Mutations in a minibinder against a gammaproteobacterial isochorismatase

The target is an isochorismatase from Gammaproteobacteria, possibly a single domain of the protein. Its site combines loops and short stretches of helix, with hydrophobic side chains lying among polar and charged ones. All structures and binding changes here come from computation, not from laboratory measurement.

Target sequence: MNKALIAIDFINDIVDAKGKIPSCAEQVKTHRVIDKANLAISWARNQHIPVIFVKVGFQDNYFAQPKHSPIFGKADQFGALNLSGWGTEFHCDLDVQPHDSVVIKPRVNPFYNTSLDAMLRANKIEQLYFCGVSTSWAIQSAVRDAHDRDYQVHLITDACASHSYEDHQASLAMLERLVTPHLAEEL

Starting binder, 91 residues: MNPLEEIISLLERLLERTEDPADREAIRRLIELLRENARENSGGSGTRVDPDVAAQVYFQFVFRFIGSPTQRKNRDITEAFLDKIADQPKQ

Modelled complex:
């Protein structure tokens, strides 16, 4: 069955200590999450598995920003998640290659109002390997949505992080019936 | 009271009403970010919150506390805090 590796929201605003929403930055650094993601990416490249990078962001006018969202509603006031800025660039240590596909999402869920599902179906992808941030938000939504779309879902658990290790573990526990778990080194 | 002092005061009031040790530690870290901002600006006499610090304080609070028992028990304090910290990037 055709596979894809999907790396979600490893962008500077979220995973760099100088980002505007550095909610995952400490956990990503402490647990070497980007190093683990790069192991998974290397595995995917060696197996000729396509790697898809996902980022969340808004245009300069923030017209797509949900104004009543507790997490997005002030993004424009802070200049957070601006697609023209450093905050939505991928972390400098992440193994992004020019030929890798990039999906830009307007919400938490990488399937919501994006071309992700169309890309996967066009390439007859049936197995999804997720890594990224946060385990509690984007990963949680991605796994549940992928399951409802009839994908076989794999989760690279040490290549994910949340704002705390406790929330990360709680999120993994909620998802354990829906995924085949992996450590990046064991792929 | 200047904007920085008002924001710190709201977080200190929230800390006084918070029992969970992890939540208390998270609130203390936010207060320290703001105090570091004051020390770096004008030799500790700064009255404004740097816009990047304001963003970090706002979003770390949101991801930790929105929807939590701590936020729900203290809506008056947390709403005032979020409004004031969100106004800082406007200069």
């Amino acid at each position: 069955m055709n596979k894809a590796l999907i790396a979600i929201d490893f962008i500077n605003d979220i995973v760099d200590a100088k980002g505007k929403i550095p909610s995952c930055a400490e956990q990503v650094k402490t647990h070497r999450v980007i190093d683990k993601a790069n192991l998974a990416i290397s595995w995917a490249r060696n197996q000729h598995i396509p790697v898809i990078f996902v980022k969340v962001g808004f245009q300069d006018n923030y017209f797509a920003q949900p104004k009543h969202s507790p997490i997005f509603g002030k993004a424009d006031q802070f200049g957070a998640l601006n697609l023209s800025g450093w905050g939505t660039e991928f972390h400098c240590d992440l193994d992004v290659q020019p030929h890798d596909s990039v999906v830009i999402k307007p919400r938490v869920n990488p399937f919501y109002n994006t071309s992700l599902d169309a890309m996967l179906r066009a390439n007859k992808i049936e197995q999804l390997y997720f890594c990224g941030v946060s385990t509690s938000w984007a990963i949680q939504s991605a796994v549940r949505d992928a399951h409802d779309r009839d994908y076989q879902v794999h989760l690279i658990t040490d290549a994910c992080a949340s704002h705390s290790y406790e929330d990360h573990q709680a999120s993994l526990a909620m998802l354990e019936r829906l995924v085949t778990p992996h450590l990046a080194e064991e792929l | 009271m200047n904007p920085l002092e008002e924001i710190i005061s709201l977080l200190e009031r929230l800390l006084e009403r918070t029992e969970d040790p992890a939540d208390r530690e998270a609130i203390r870290r936010l207060i320290e970010l703001l105090r570091e901002n004051a020390r770096e600006n004008s030799g500790g006499s700064g009255t404004r919150v740097d816009p990047d610090v304001a963003a970090q304080v706002y979003f770390q609070f949101v991801f930790r506390f929105i929807g939590s028992p701590t936020q729900r028990k203290n809506r008056d304090i947390t709403e005032a805090f979020l409004d004031k910290i969100a106004d800082q990037p406007k200069q």

On the target, the site includes the loop from Ala17 to Ser23, Glu26, a largely helical stretch from Pro70 to Ala80, and the loop residues Trp137 and His163. The binder presents mainly its third helix. There, Ala55, Tyr58, Phe59, Val62 and Phe63 form a nonpolar face, Gln56 hydrogen bonds to the target backbone, and Asp52 forms a salt bridge with target Lys20. Binder Arg29, in helix 2, pairs with target Glu26, while Ala86 and Pro89 add packing from helix 5. Each variant is built on the running best, initially this design.

1. When valine 62 to isoleucine and lysine 90 to asparagine are modeled together, the complex is stabilized, and this variant becomes the running best. Val62 rests against target Ile71, whereas isoleucine only grazes Pro70 and Ile71. Position 90, in helix 5, has no lasting contact in either form. The contacts do not explain the gain, and neither mutation can be credited alone.

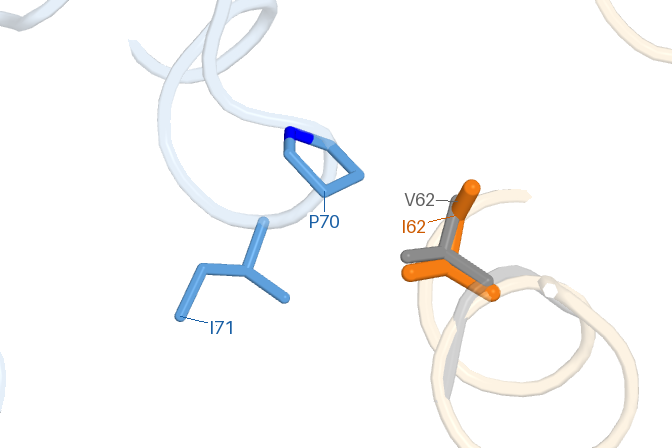
Valine 62 to isoleucine beside target Pro70 and Ile71, with the old side chain gray, the new one orange and target residues blue. Dashes in these pictures mark polar contacts in a single prediction; a bond that most other predictions lack is treated as absent in the text.

2. Engineered into the running best, phenylalanine 59 to leucine and phenylalanine 63 to glutamine greatly loosen predicted binding. Phe59 lies against target Ile21, Phe78 and Ala80. Phe63 meets target Ile21, Ser23, Ile71, Trp137 and His163, with a backbone hydrogen bond to the last. The variant cannot be placed reliably, probably because a smaller aliphatic group and a polar amide cannot replace two rings on this largely hydrophobic surface.

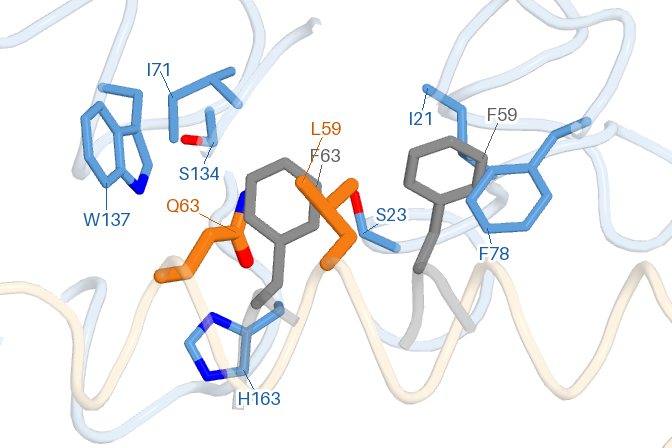
Phenylalanine 59 to leucine and phenylalanine 63 to glutamine, with target Ile21, Ile71, Phe78 and Trp137.

3. Glutamine 56 to methionine with phenylalanine 59 to valine is predicted to reduce affinity sharply. Gln56 hydrogen bonds to the backbone of target Ala17 and Gly19 and leans on Pro22. No dependable binding mode emerges for the variant. Methionine cannot reproduce those bonds and valine covers much less surface than a ring, so either change could be responsible.

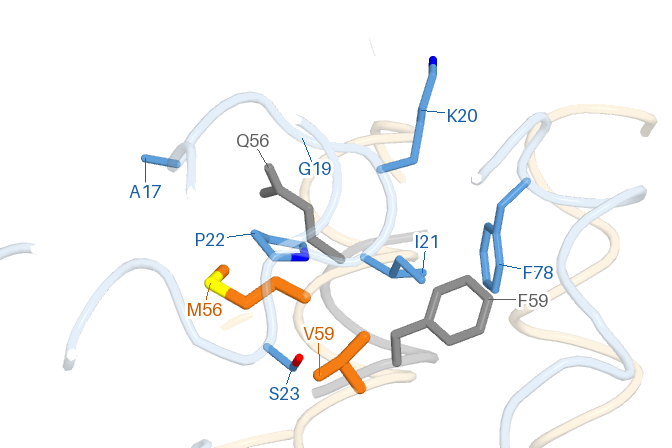
Glutamine 56 to methionine and phenylalanine 59 to valine, with target Ala17, Gly19, Ile21 and Phe78.

4. When glutamine 56 to tyrosine and phenylalanine 63 to asparagine are modeled, the complex is strongly destabilized and its geometry becomes uncertain. The pair puts a ring where an amide bonded to the target backbone, and an amide where a ring met hydrophobic side chains. Both mismatches plausibly contribute.

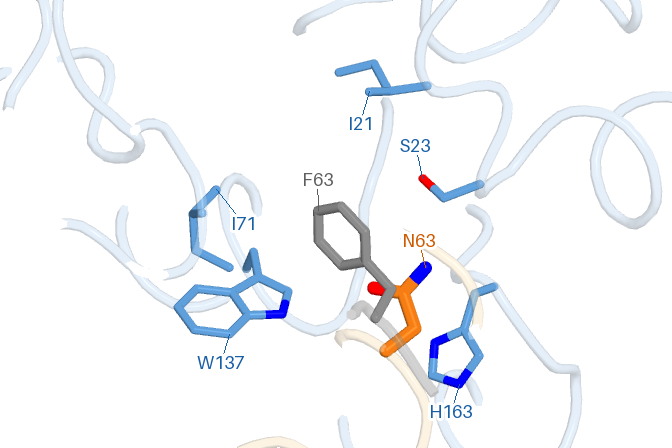
Phenylalanine 63 to asparagine, with target Ile21, Ser23, Ile71, Trp137 and His163.

5. Introduced into the running best, tyrosine 58 to histidine and alanine 86 to glycine markedly loosen predicted binding. Histidine keeps the tyrosine's partners, target Lys74 and Phe78. Ala86 also sits against those two, but glycine merely brushes them and Gln77. A smaller, more polar ring, a lost methyl group or a more flexible helix 5 could each account for the loss.

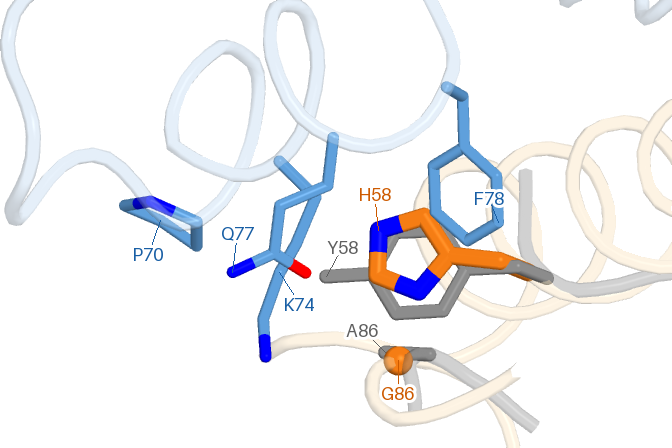
Tyrosine 58 to histidine and alanine 86 to glycine, with target Lys74, Gln77 and Phe78.

6. Phenylalanine 63 to tyrosine, compared with the running best, is predicted to reduce affinity greatly. Tyrosine still reaches target Ile21 and Ser23 but loses Ile71, Trp137 and His163, along with the backbone hydrogen bond. Since a hydroxyl is the only addition, this pocket apparently lacks either the room or a polar partner for it.

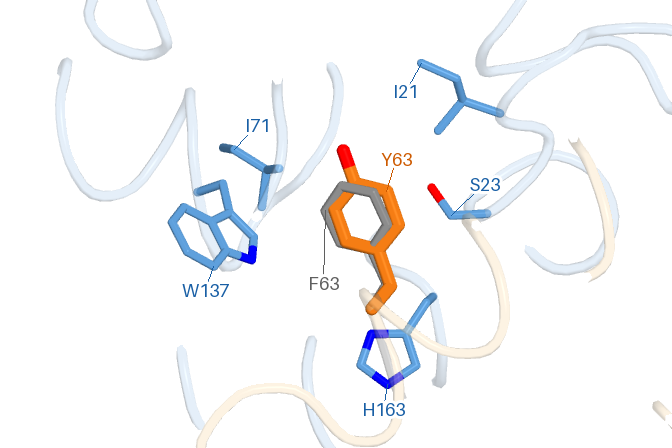
Phenylalanine 63 to tyrosine, with target Ile21, Ser23, Ile71, Trp137 and His163.

7. When glutamine 56 to threonine and tyrosine 58 to glutamate are modeled, the complex is severely destabilized, leaving no trustworthy placement. Threonine may be too short to reach the target loop's backbone. Glutamate could in principle pair with target Lys74, but it gives up the ring that lay against Lys74 and Phe78.

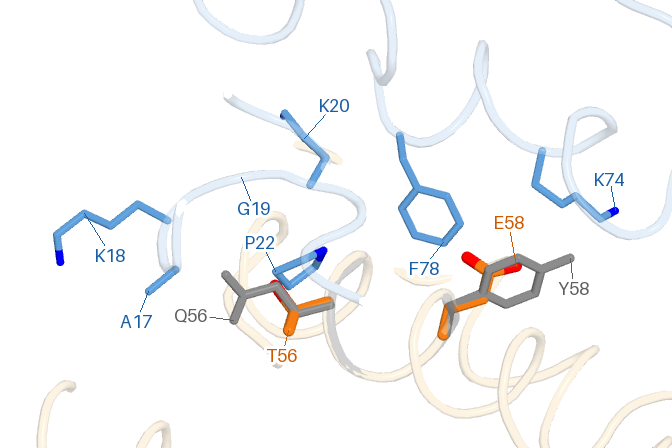
Glutamine 56 to threonine and tyrosine 58 to glutamate, laid onto the earlier design's pose, with target Ala17, Gly19, Lys74 and Phe78.

8. Engineered into the running best, the alanine 55 to serine mutation tightens predicted binding and is carried forward. Serine retains alanine's packing against target Lys20 and Phe78 and adds a hydrogen bond to the Lys20 backbone. That bond, gained with little extra bulk, is the likely benefit, although binder Phe59 loses its contact with target Ala80.

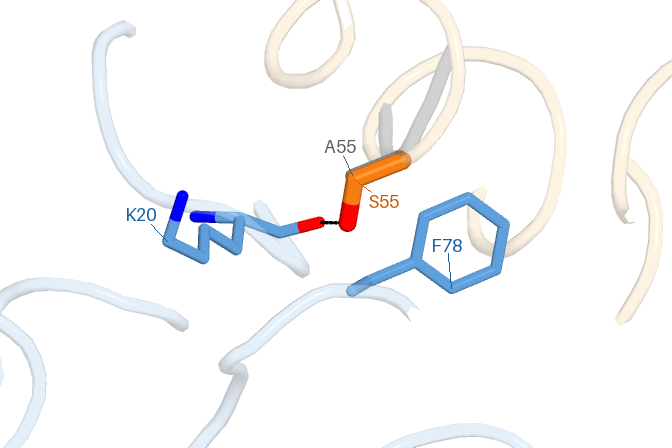
Alanine 55 to serine, with target Lys20 and Phe78.

9. Arginine 64 to serine with alanine 86 to valine is predicted to reduce affinity. Arg64, in helix 3, lies against target His163, which serine scarcely reaches, and binder Gln60 loses its packing with target Pro22. Valine sits against target Lys74 and Phe78, which alanine now only skims. The lost packing may outweigh that gain, or the branched valine may suit its helix poorly.

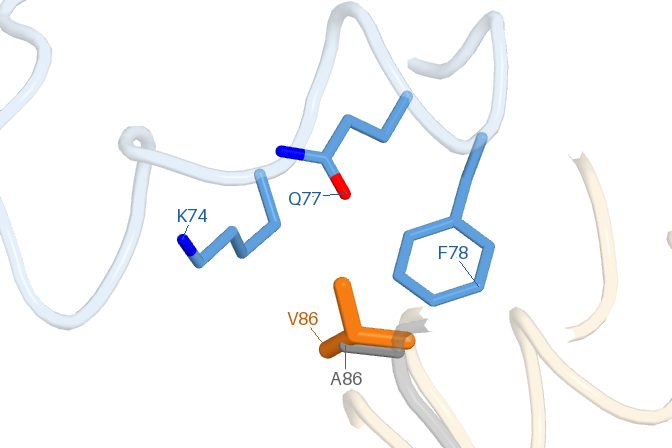
Alanine 86 to valine, with target Lys74, Gln77 and Phe78.

10. When leucine 33 to histidine and arginine 64 to histidine are modeled, the complex is stabilized, and both join the running best. His64 keeps the packing against target His163 and adds a hydrogen bond to it. Position 33, in helix 2, has no persistent target contact before or after. Elsewhere, binder Arg29 regains its salt bridge with target Glu26 and binder Ala86 its packing with target Phe78, while binder Gln56 loses its bond to target Ala17. The new hydrogen bond is an attractive explanation, but an indirect effect of His33 remains possible.

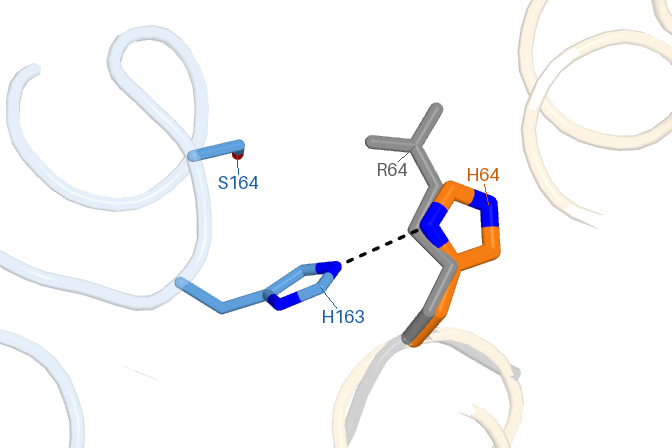
Arginine 64 to histidine, with target His163 and Ser164.

11. Placed in the running best, the glutamine 60 to asparagine mutation roughly preserves predicted binding and is not kept. This helix 3 glutamine lightly touches target Pro22 and His163, and asparagine touches Pro22 and Ser23 just as lightly. Neither amide seems to contribute much.

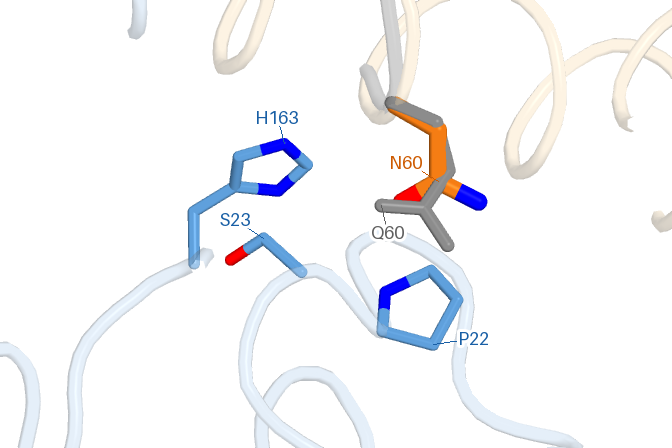
Glutamine 60 to asparagine, with target Pro22, Ser23 and His163.

12. Arginine 29 to histidine with serine 55 to tryptophan is predicted to reduce affinity drastically, and the binder has no well-defined position. Histidine is a poor substitute in the salt bridge to target Glu26. Tryptophan is probably too large for the space by target Lys20 and Phe78, and it removes the hydroxyl that bonded to the backbone. The two effects cannot be separated.

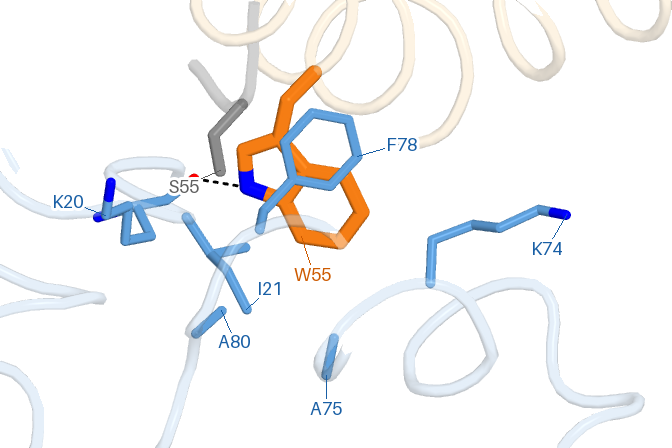
Serine 55 to tryptophan, with target Lys20, Ile21, Phe78 and Ala80.

13. When tyrosine 58 to phenylalanine and isoleucine 62 to methionine are modeled, the complex is destabilized. The ring still meets target Lys74 and Phe78, and methionine settles against target Pro70, where isoleucine only grazed Pro70 and Ile71. Binder Gln56 even recovers its bond to target Ala17. These contacts do not account for the loss.

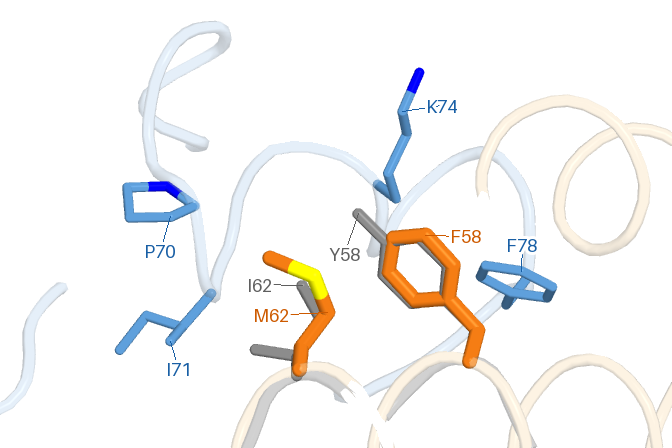
Tyrosine 58 to phenylalanine and isoleucine 62 to methionine, with target Pro70, Ile71, Lys74 and Phe78.

14. Engineered into the running best, isoleucine 66 to leucine and proline 89 to alanine leave predicted binding about the same, and neither is retained. Position 66, in a binder loop, still contacts target Pro70, and position 89 still contacts target Gln77 and Phe78. Similar nonpolar groups appear to serve equally well here.

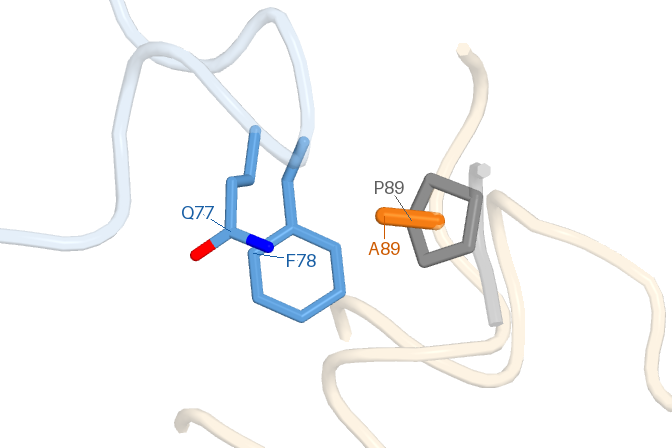
Proline 89 to alanine, with target Gln77 and Phe78.

15. Phenylalanine 59 to isoleucine with isoleucine 62 to phenylalanine is predicted to reduce affinity greatly. Ile59 keeps target Ile21 but loses Phe78, while Phe62 gains firmer contact with target Pro70 and Ile71. Binder Gln56 adds a backbone-to-backbone bond with target Lys20, but binder Ser55, Phe63 and Ile66 lose their packing against target Lys20, Ile21 and Pro70, respectively. Moving the ring along by a turn seems to disturb how the whole helix sits.

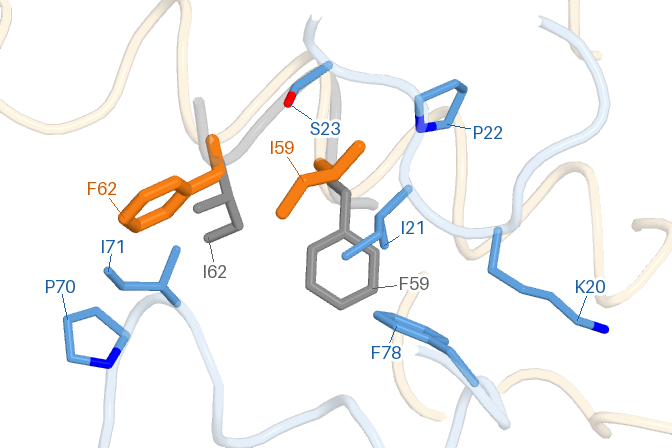
Phenylalanine 59 to isoleucine and isoleucine 62 to phenylalanine, with target Ile21, Pro70, Ile71 and Phe78.

The best design overall is variant 10, which is predicted to bind far better than the start, with a confidently modeled interface. It carries leucine 33 to histidine, alanine 55 to serine, valine 62 to isoleucine, arginine 64 to histidine and lysine 90 to asparagine.

Final sequence: MNPLEEIISLLERLLERTEDPADREAIRRLIEHLRENARENSGGSGTRVDPDVASQVYFQFIFHFIGSPTQRKNRDITEAFLDKIADQPNQ

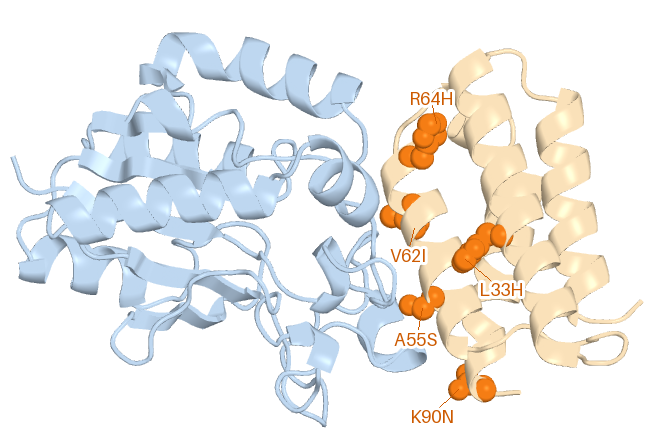
The final complex, with the target pale blue, the binder pale orange and side chains that differ from the start as orange spheres.

The predictions favor a binder helix with phenylalanines at 59 and 63, covering target Ile21, Ile71, Phe78 and Trp137. Around them, they favor hydrogen bonding groups: a small serine at 55 and glutamine at 56 for the target loop's backbone, and histidine at 64 for target His163. Tyrosine at 58 and isoleucine at 62 complete the face, flanked by salt bridges from binder Arg29 and Asp52. Positions 60, 66 and 89 tolerate conservative changes. The evidence is cleanest for Ser55 and Phe63, each tested by a single mutation, while the other preferences rest on paired changes or on contacts alone. The predictions argue against polar groups at 63, loss of the ring at 59 and replacement of Gln56 or Tyr58, and also against bulky residues at 55 or 62 and glycine at 86.